Minibinder designs against a DUF3501 family protein

The target is a DUF3501 family protein from Pseudomonadota.

Target sequence: MITRTDIIDSETFTQRRPEWRQQILALKKTRRIALGPDVTLYFENRATLLWQIQEMLYIEKGGEEQIDDELAAYAPLEPNGKELVATVMIEIADPVLRAQKLAQLGHFEFSLILRFAGHILNGMPEDDMDRTNENGKTSSVHFIRWSFTPQQVLDFQLPNIDVIIECIHSRYKEKTILSPRVHESLKSDFKL

Starting binder sequence: MSLTEAQIEYLEEKYPKDAEEAAEVIEEDLEIAEEIVGGLSPASQRRSAGKILALVEERIEEQQ

Predicted structure:
């Protein structure tokens, strides 16, 4: 798990930032999935989370206390070797339409299914709070985890299988097959 | 939780044409989060705001 010892100093980060940013942009292209017209998944790993922490420190310049706050925010999203973890965004540019659609997507955070090799895995939101209010309005941002059994980890590695991400919400029924490039990138999140 | 003043200044400096719209999107999402039963922890609020900021920046740059 990412800890304080992994965080580099501000001067070093500033010097490395242009090159590091290009590496992260390239990595994120192999970990970003469109699911229908409004939803994008960004699968997290150690590199994307370290970048996020360092970038927030760079932008806010809040000093040593900020480091602990950023670690608390992002370190828990690091995959543990038997899971996939994604930041999931509902991206609707028009604010009026966005508010209307979010009000229709209550409990969206429980609707994301991963299917492959005969397995069905239910994505689960973070345990600390629901992201849907009591009127049924959901958030634009969610953090979703798919936990794998040992057999599912092994079967995820199989060549030439389709890996499908699906939303089964009654108001947003969409599915997509992972490209080979994305599938290969996600295999690296597992410890065999 | 809203964007910090430093986050707003960063957007205004780097994307002067887009900063107001970007901040509005982020504030709406944080307002929705405050309506959630029990509220979000400070860590969860920071996580959300920072990821929305990163997404907004990415989308602005993709349109360049």

Every structure and outcome here comes from computational prediction, not from measurement.

The first design mutates the starting binder at two loop positions, I36→V and V37→N, and likely leaves complex formation unaffected. Binder I36 rests on target D130 and R131, whereas V36 rests on target R131 and N133. Binder V37 has no steady partner, and N37 only grazes target D130. This looks like an even trade, and the starting binder remains the template.

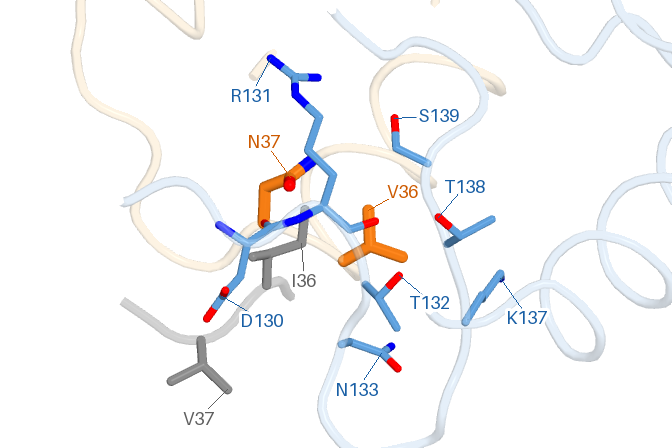
I36→V and V37→N near target D130, R131 and N133, with old side chains gray, new ones orange and target residues blue. These views use one predicted model apiece and draw its polar contacts as dashes; a bond that most other predictions lack is treated as absent in the text.

What is modeled next is Q7→R, R47→K and L55→Y, and the set appears to impair binding. In helix 1, binder R7 replaces a hydrogen bond to target E60 with a salt bridge, while binder T4 lets go of that glutamate. In helix 3, binder K47 keeps the salt bridge to target E126 but loses arginine's hydrogen bond to the target A73 backbone. Binder Y55 lacks leucine's contact with target Y42. Any of these losses could matter, and the template stays.

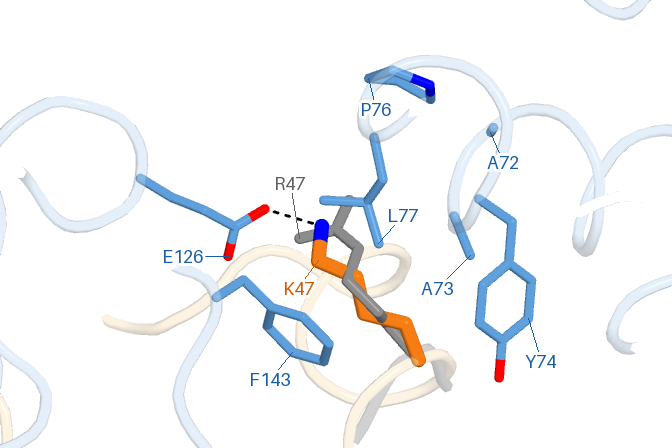
R47→K among target A73, Y74, E126 and F143.

Per the model, I32→Q with V37→N and P42→E probably enhances recognition of the target. In helix 2, binder I32 simply leans on target K137. Q32 hydrogen bonds to target N133 and the backbones of target R131 and K137, and lies against target S139. Binder N37 only brushes target M129, and position 42 has no steady contact before or after. An amide matching this polar target loop is a plausible explanation, though it is not isolated. All three mutations enter the template.

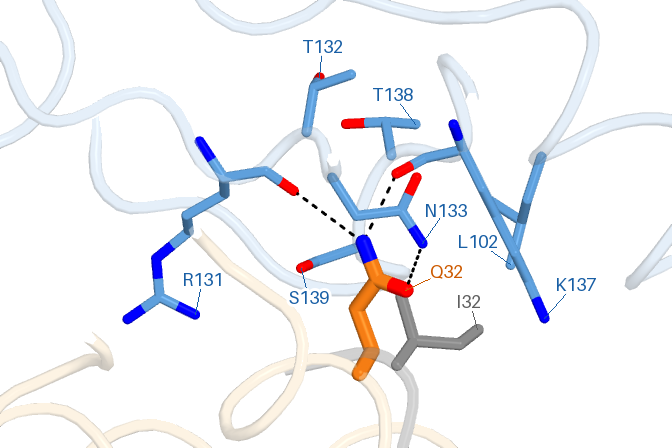
I32→Q beside target R131, N133, K137 and S139.

Y10→E, R47→K and E62→Q versus the template, in predicted binding: a large advantage to the template. Binder E10 hardly reaches target I59, which the tyrosine ring covered. Binder K47 loses the bond to the target A73 backbone and the contact with target L77. Binder Q62, being neutral, gives up the salt bridge to target R32. Separate patches weaken together, so their shares of the loss are unknown.

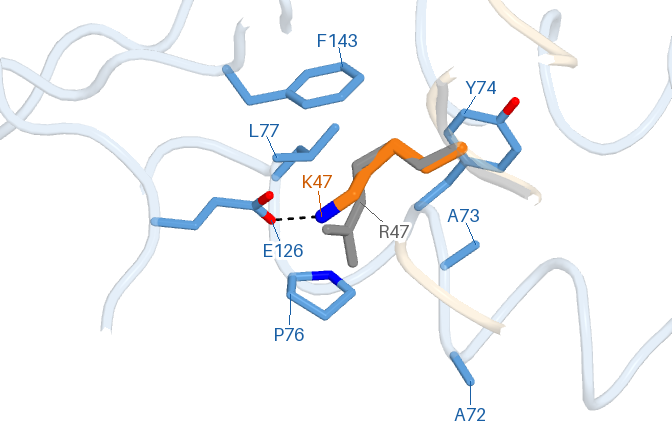
R47→K with target A73, Y74, L77 and E126.

The I36→V design's predicted affinity for the target increases. Binder I36 touches only target R131 in this template, while the smaller V36 fits against target R131, T132 and N133. Elsewhere, binder R47 gains a hydrogen bond to the target A72 backbone. The same valine brought no gain in the first design, which lacked binder Q32 and E42, so its value seems to depend on its surroundings. V36 is carried forward.

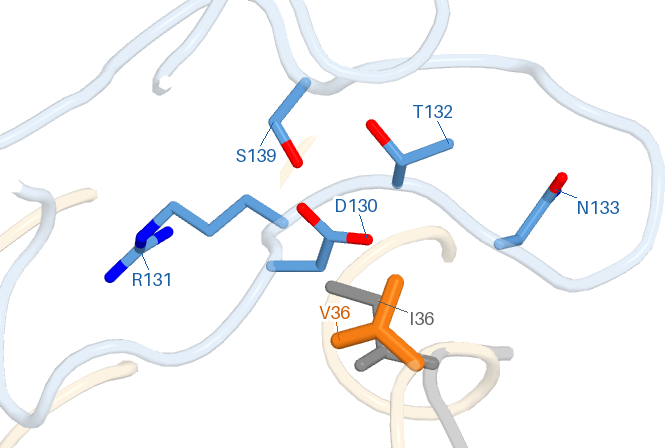
I36→V against target R131, T132 and N133.

The design with N37→S and S48→K, modeled against the target, shows a large loss in affinity. Binder S37 drops asparagine's hydrogen bond to the target D130 backbone. Binder S48 sits against target V141 and F143; K48 leaves F143, forming a salt bridge to target D130 and hydrogen bonds to target S139 and V141. Meanwhile binder Q32, L40 and S44 lose contacts with target R131. The long lysine may unsettle this loop, though the serine could also contribute. Neither mutation is kept.

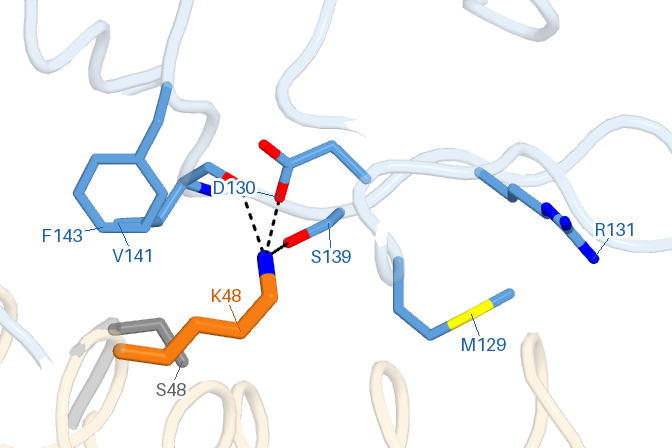
S48→K among target D130, S139, V141 and F143.

L55→A likely disfavors complex formation, and strongly. From helix 3, binder L55 fills a patch formed by target Y42, M89 and E91, which alanine can scarcely reach. As this is the only mutation, the patch appears to need leucine's nonpolar bulk. The template keeps L55.

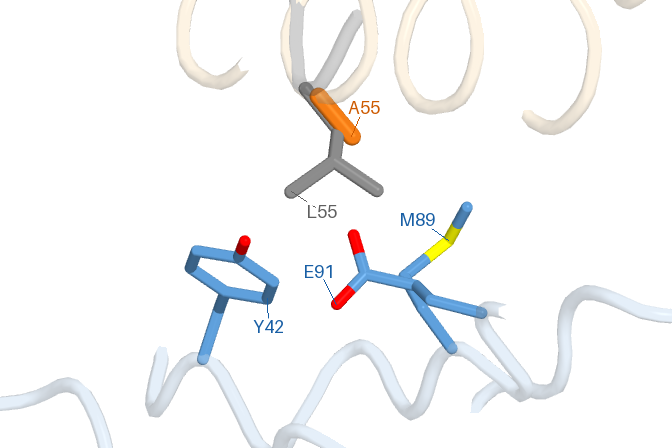
L55→A facing target Y42, M89 and E91.

The mutation modeled in this case is L53→F, and it appears to impair binding. Binder L53, also in helix 3, lies across target M56 and I59, but F53 holds only I59. Farther off, binder Q32 loses its bonds to the target R131 and K137 backbones. The ring is hydrophobic too, so the difficulty is probably its shape, which may shift how the binder sits. The template is unchanged.

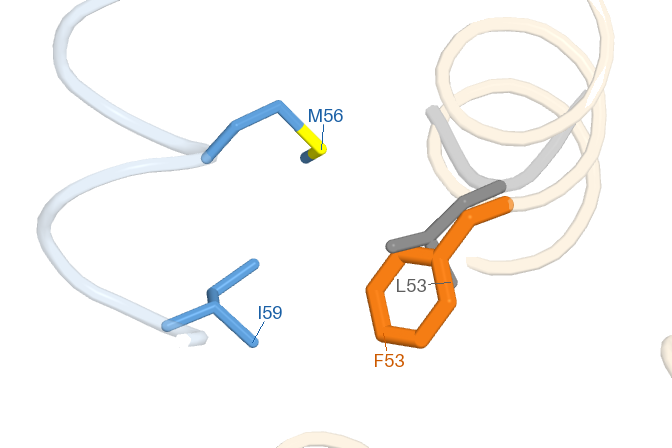
L53→F beside target M56 and I59.

Per the model, E28→W with S48→W probably impairs recognition of the target. In helix 2, binder W28 trades a salt bridge with target R98 for packing against target R98, A99 and L102. Binder W48 keeps target V141 and F143 and adds target M129 and R131. Yet binder Q32 again loses its backbone bonds. The added bulk apparently does not repay the lost polar contacts, and neither tryptophan is kept.

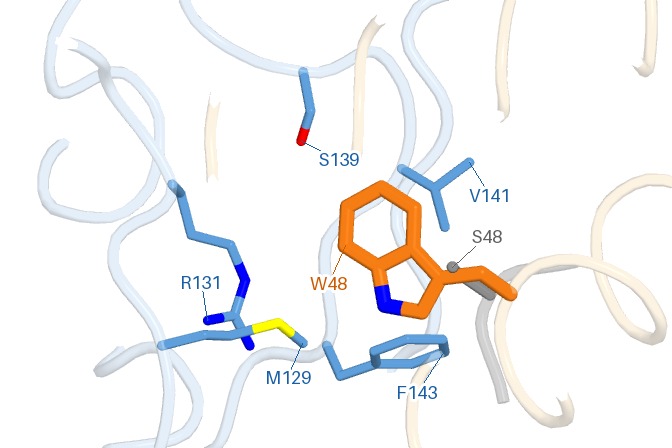
S48→W among target M129, R131, V141 and F143.

L53→N versus the template, in computed binding: the template leads by a wide margin. The model cannot place this binder on the target with confidence, so there are no new contacts to read. A polar amide is presumably a poor substitute for leucine against the hydrophobic target M56 and I59.

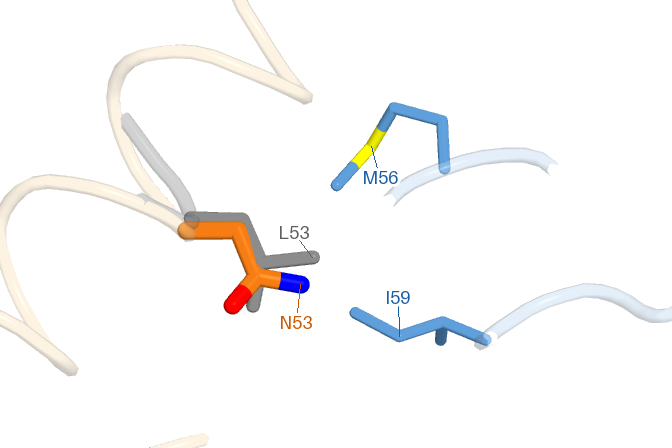
L53→N with target M56 and I59.

The R47→E design's predicted affinity decreases sharply. Binder R47 hydrogen bonds to the target A72 and A73 backbones, lies along target Y74, L77 and F143, and pairs with target E126. E47 retains only packing against target A73 and F143, and brings a negative charge close to target E126. Lost bonds and repulsion probably both contribute, and arginine stays.

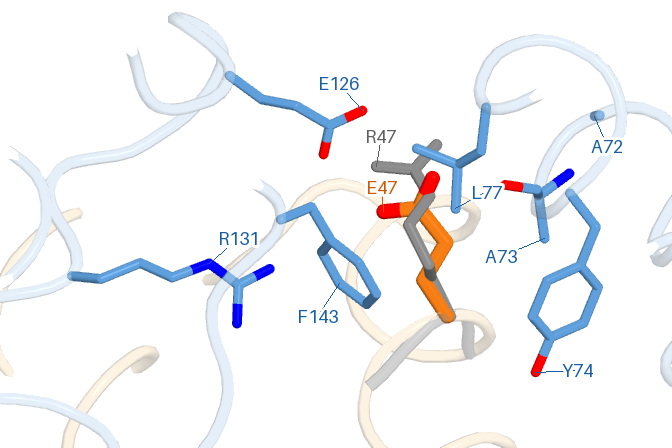
R47→E near target A72, A73, E126 and F143.

The design with Q7→F and S44→E, modeled against the target, shows a gain in affinity. Binder Q7 only skims target M56 in this template, whereas F7 settles onto target M56 and I59, although binder L53 cedes M56. In helix 3, binder E44 gives up serine's side-chain bonds to target E126 and R131, keeps a backbone bond to R131, and rests on target M129. Better cover of the hydrophobic patch is an appealing explanation, but neither mutation is tested alone. Both join the template.

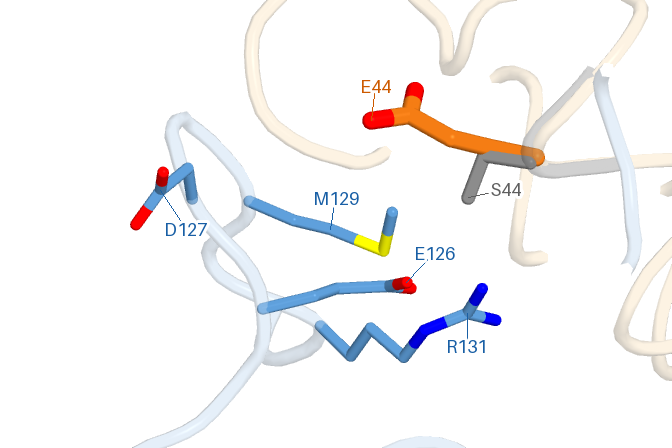
S44→E beside target E126, M129 and R131.

Together, K14→W, R47→L and L53→I likely disfavor complex formation by a large margin. Binder W14 removes a positive charge near target R17 and R21 but finds no steady partner. Binder L47 preserves much of arginine's packing but none of its hydrogen bonds or its salt bridge. Binder I53 touches target M56 instead of I59. The polar losses at position 47 are a reasonable suspect, though not isolated here. The template stands.

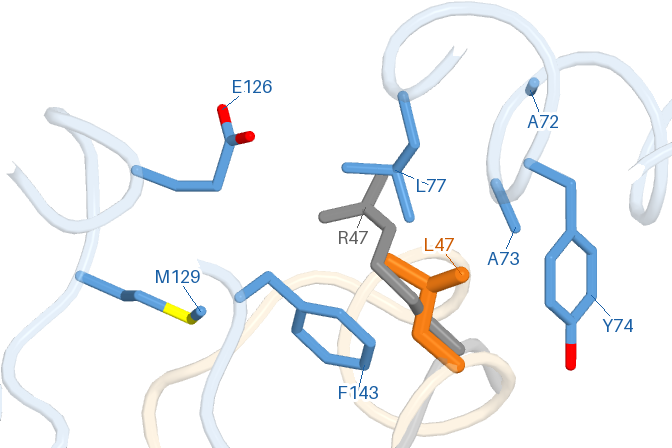
R47→L among target A73, Y74, L77, E126 and F143.

What is modeled here is E35→Q, A43→M and G50→A, and the combination appears to impair binding. Binder Q35 loses the hydrogen bond to target N133, and binder M43 contacts target A73 in place of A72. Binder A50 touches target M56 but lacks glycine's backbone bond to target Q52. Larger side chains may keep helix 3 from seating closely, although the loss at position 35 could matter as well. None is kept.

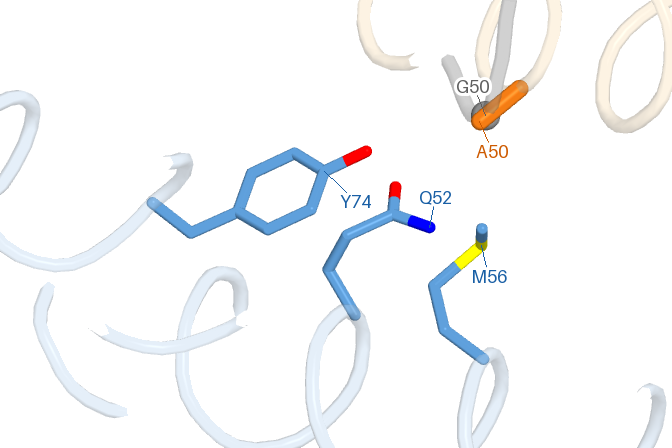
G50→A near target Q52, M56 and Y74.

Per the model, R46→H with R59→N probably impairs recognition of the target. Binder R46 forms salt bridges with target E60 and E70, which become hydrogen bonds with the shorter, mostly neutral histidine. Farther along helix 3, binder R59 pairs with target E91 and bonds to target Y42, while N59 holds nothing steadily. These acidic sites seem to suit long, positive side chains, but the effects cannot be separated. Both arginines stay.

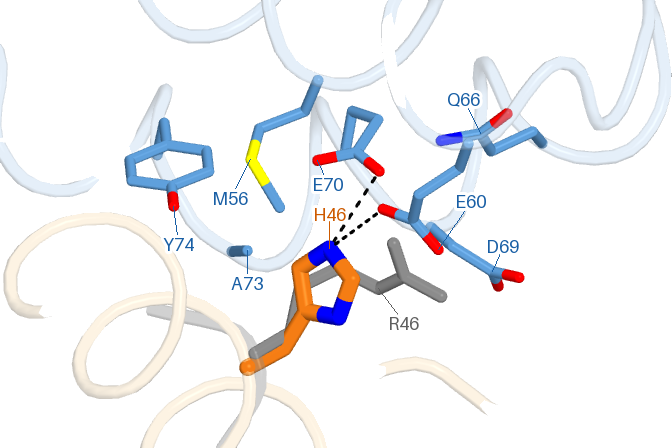
R46→H facing target E60, D69, E70 and A73.

R47→V versus the template, in predicted binding: a large advantage to the template. Binder V47 still touches target A73, Y74 and F143, but the backbone bonds and the salt bridge to target E126 are gone. Valine introduces no repelling charge, so losing arginine's reach and polar contacts appears costly in itself. That agrees with the designs carrying lysine, glutamate or leucine here.

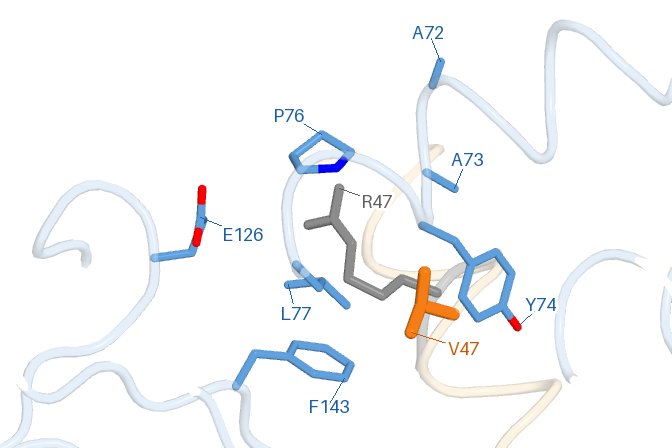
R47→V among target A73, Y74, E126 and F143.

The Y10→N design's computed affinity falls steeply. In helix 1, binder Y10 lies against target I59, whereas N10 makes only glancing contact with target I59 and E60. As with the earlier glutamate, a smaller polar side chain seems unable to replace the ring on this hydrophobic spot. The template keeps Y10.

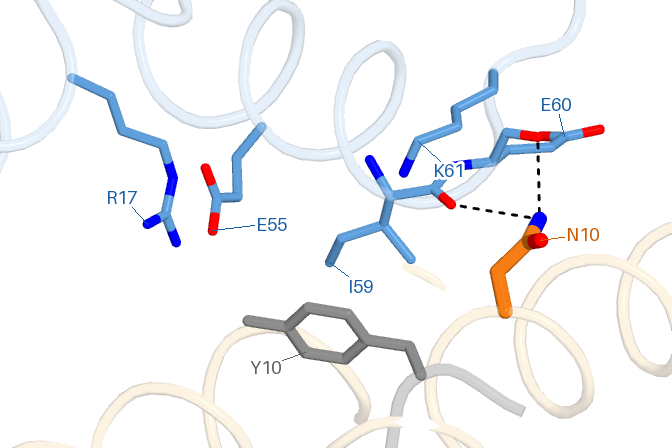
Y10→N beside target I59 and E60.

The Y15→R design, modeled against the target, shows a large loss in affinity. Binder Y15, in a loop, only grazes target R21, and R15 has no steady contact. These contacts do not explain so large an effect. The tyrosine might support the binder's own fold, but that is conjecture. The mutation is dropped.

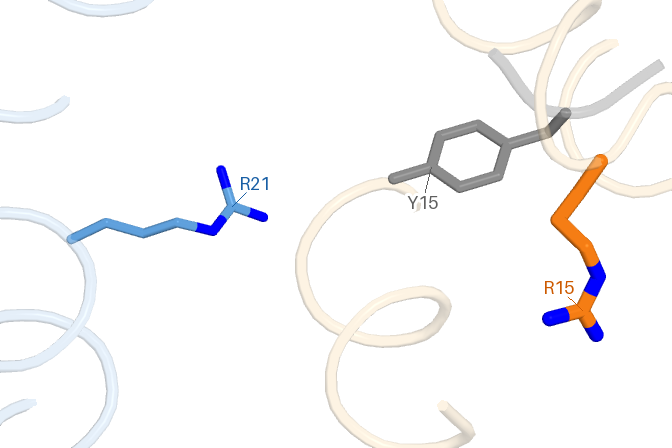
Y15→R near target R21.

The best design overall is the template carrying Q7→F, I32→Q, I36→V, V37→N, P42→E and S44→E. It is predicted to bind far better than the starting binder, and its interface is modeled with confidence.

Final binder sequence: MSLTEAFIEYLEEKYPKDAEEAAEVIEEDLEQAEEVNGGLSEAEQRRSAGKILALVEERIEEQQ

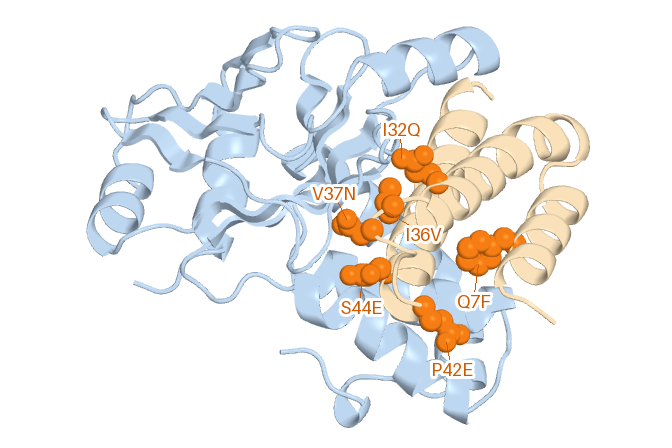
The whole final complex, with the target pale blue, the binder pale orange and the side chains that differ from the start as orange spheres.

The predictions favor a binder anchored by helix 3. Binder position 47 wants arginine, which combines bonds to the target A72 and A73 backbones, packing on target Y74 and F143, and a salt bridge to target E126. Leucine is favored at binder 55, against target Y42 and M89, and at binder 53, against target I59. Helix 1 covers the hydrophobic target M56 and I59 with aromatic rings, the evidence being direct for binder Y10 and shared with E44 for binder F7. Along the target loop from D130 to S139, the predictions favor a compact valine at binder 36 in the company of a hydrogen-bonding glutamine at 32. Combined mutations also suggest keeping binder R46, R59 and E62 opposite their charged partners, and small residues at binder 43, 48 and 50.

The predictions disfavor replacing binder R47, trimming L55 to alanine, putting small polar residues at binder 10 or 53, and swapping L53 for a ring. Large side chains at binder 48 appear only in designs that fare worse, despite their added contacts. Binder Y15 is also best retained, even though it hardly meets the target.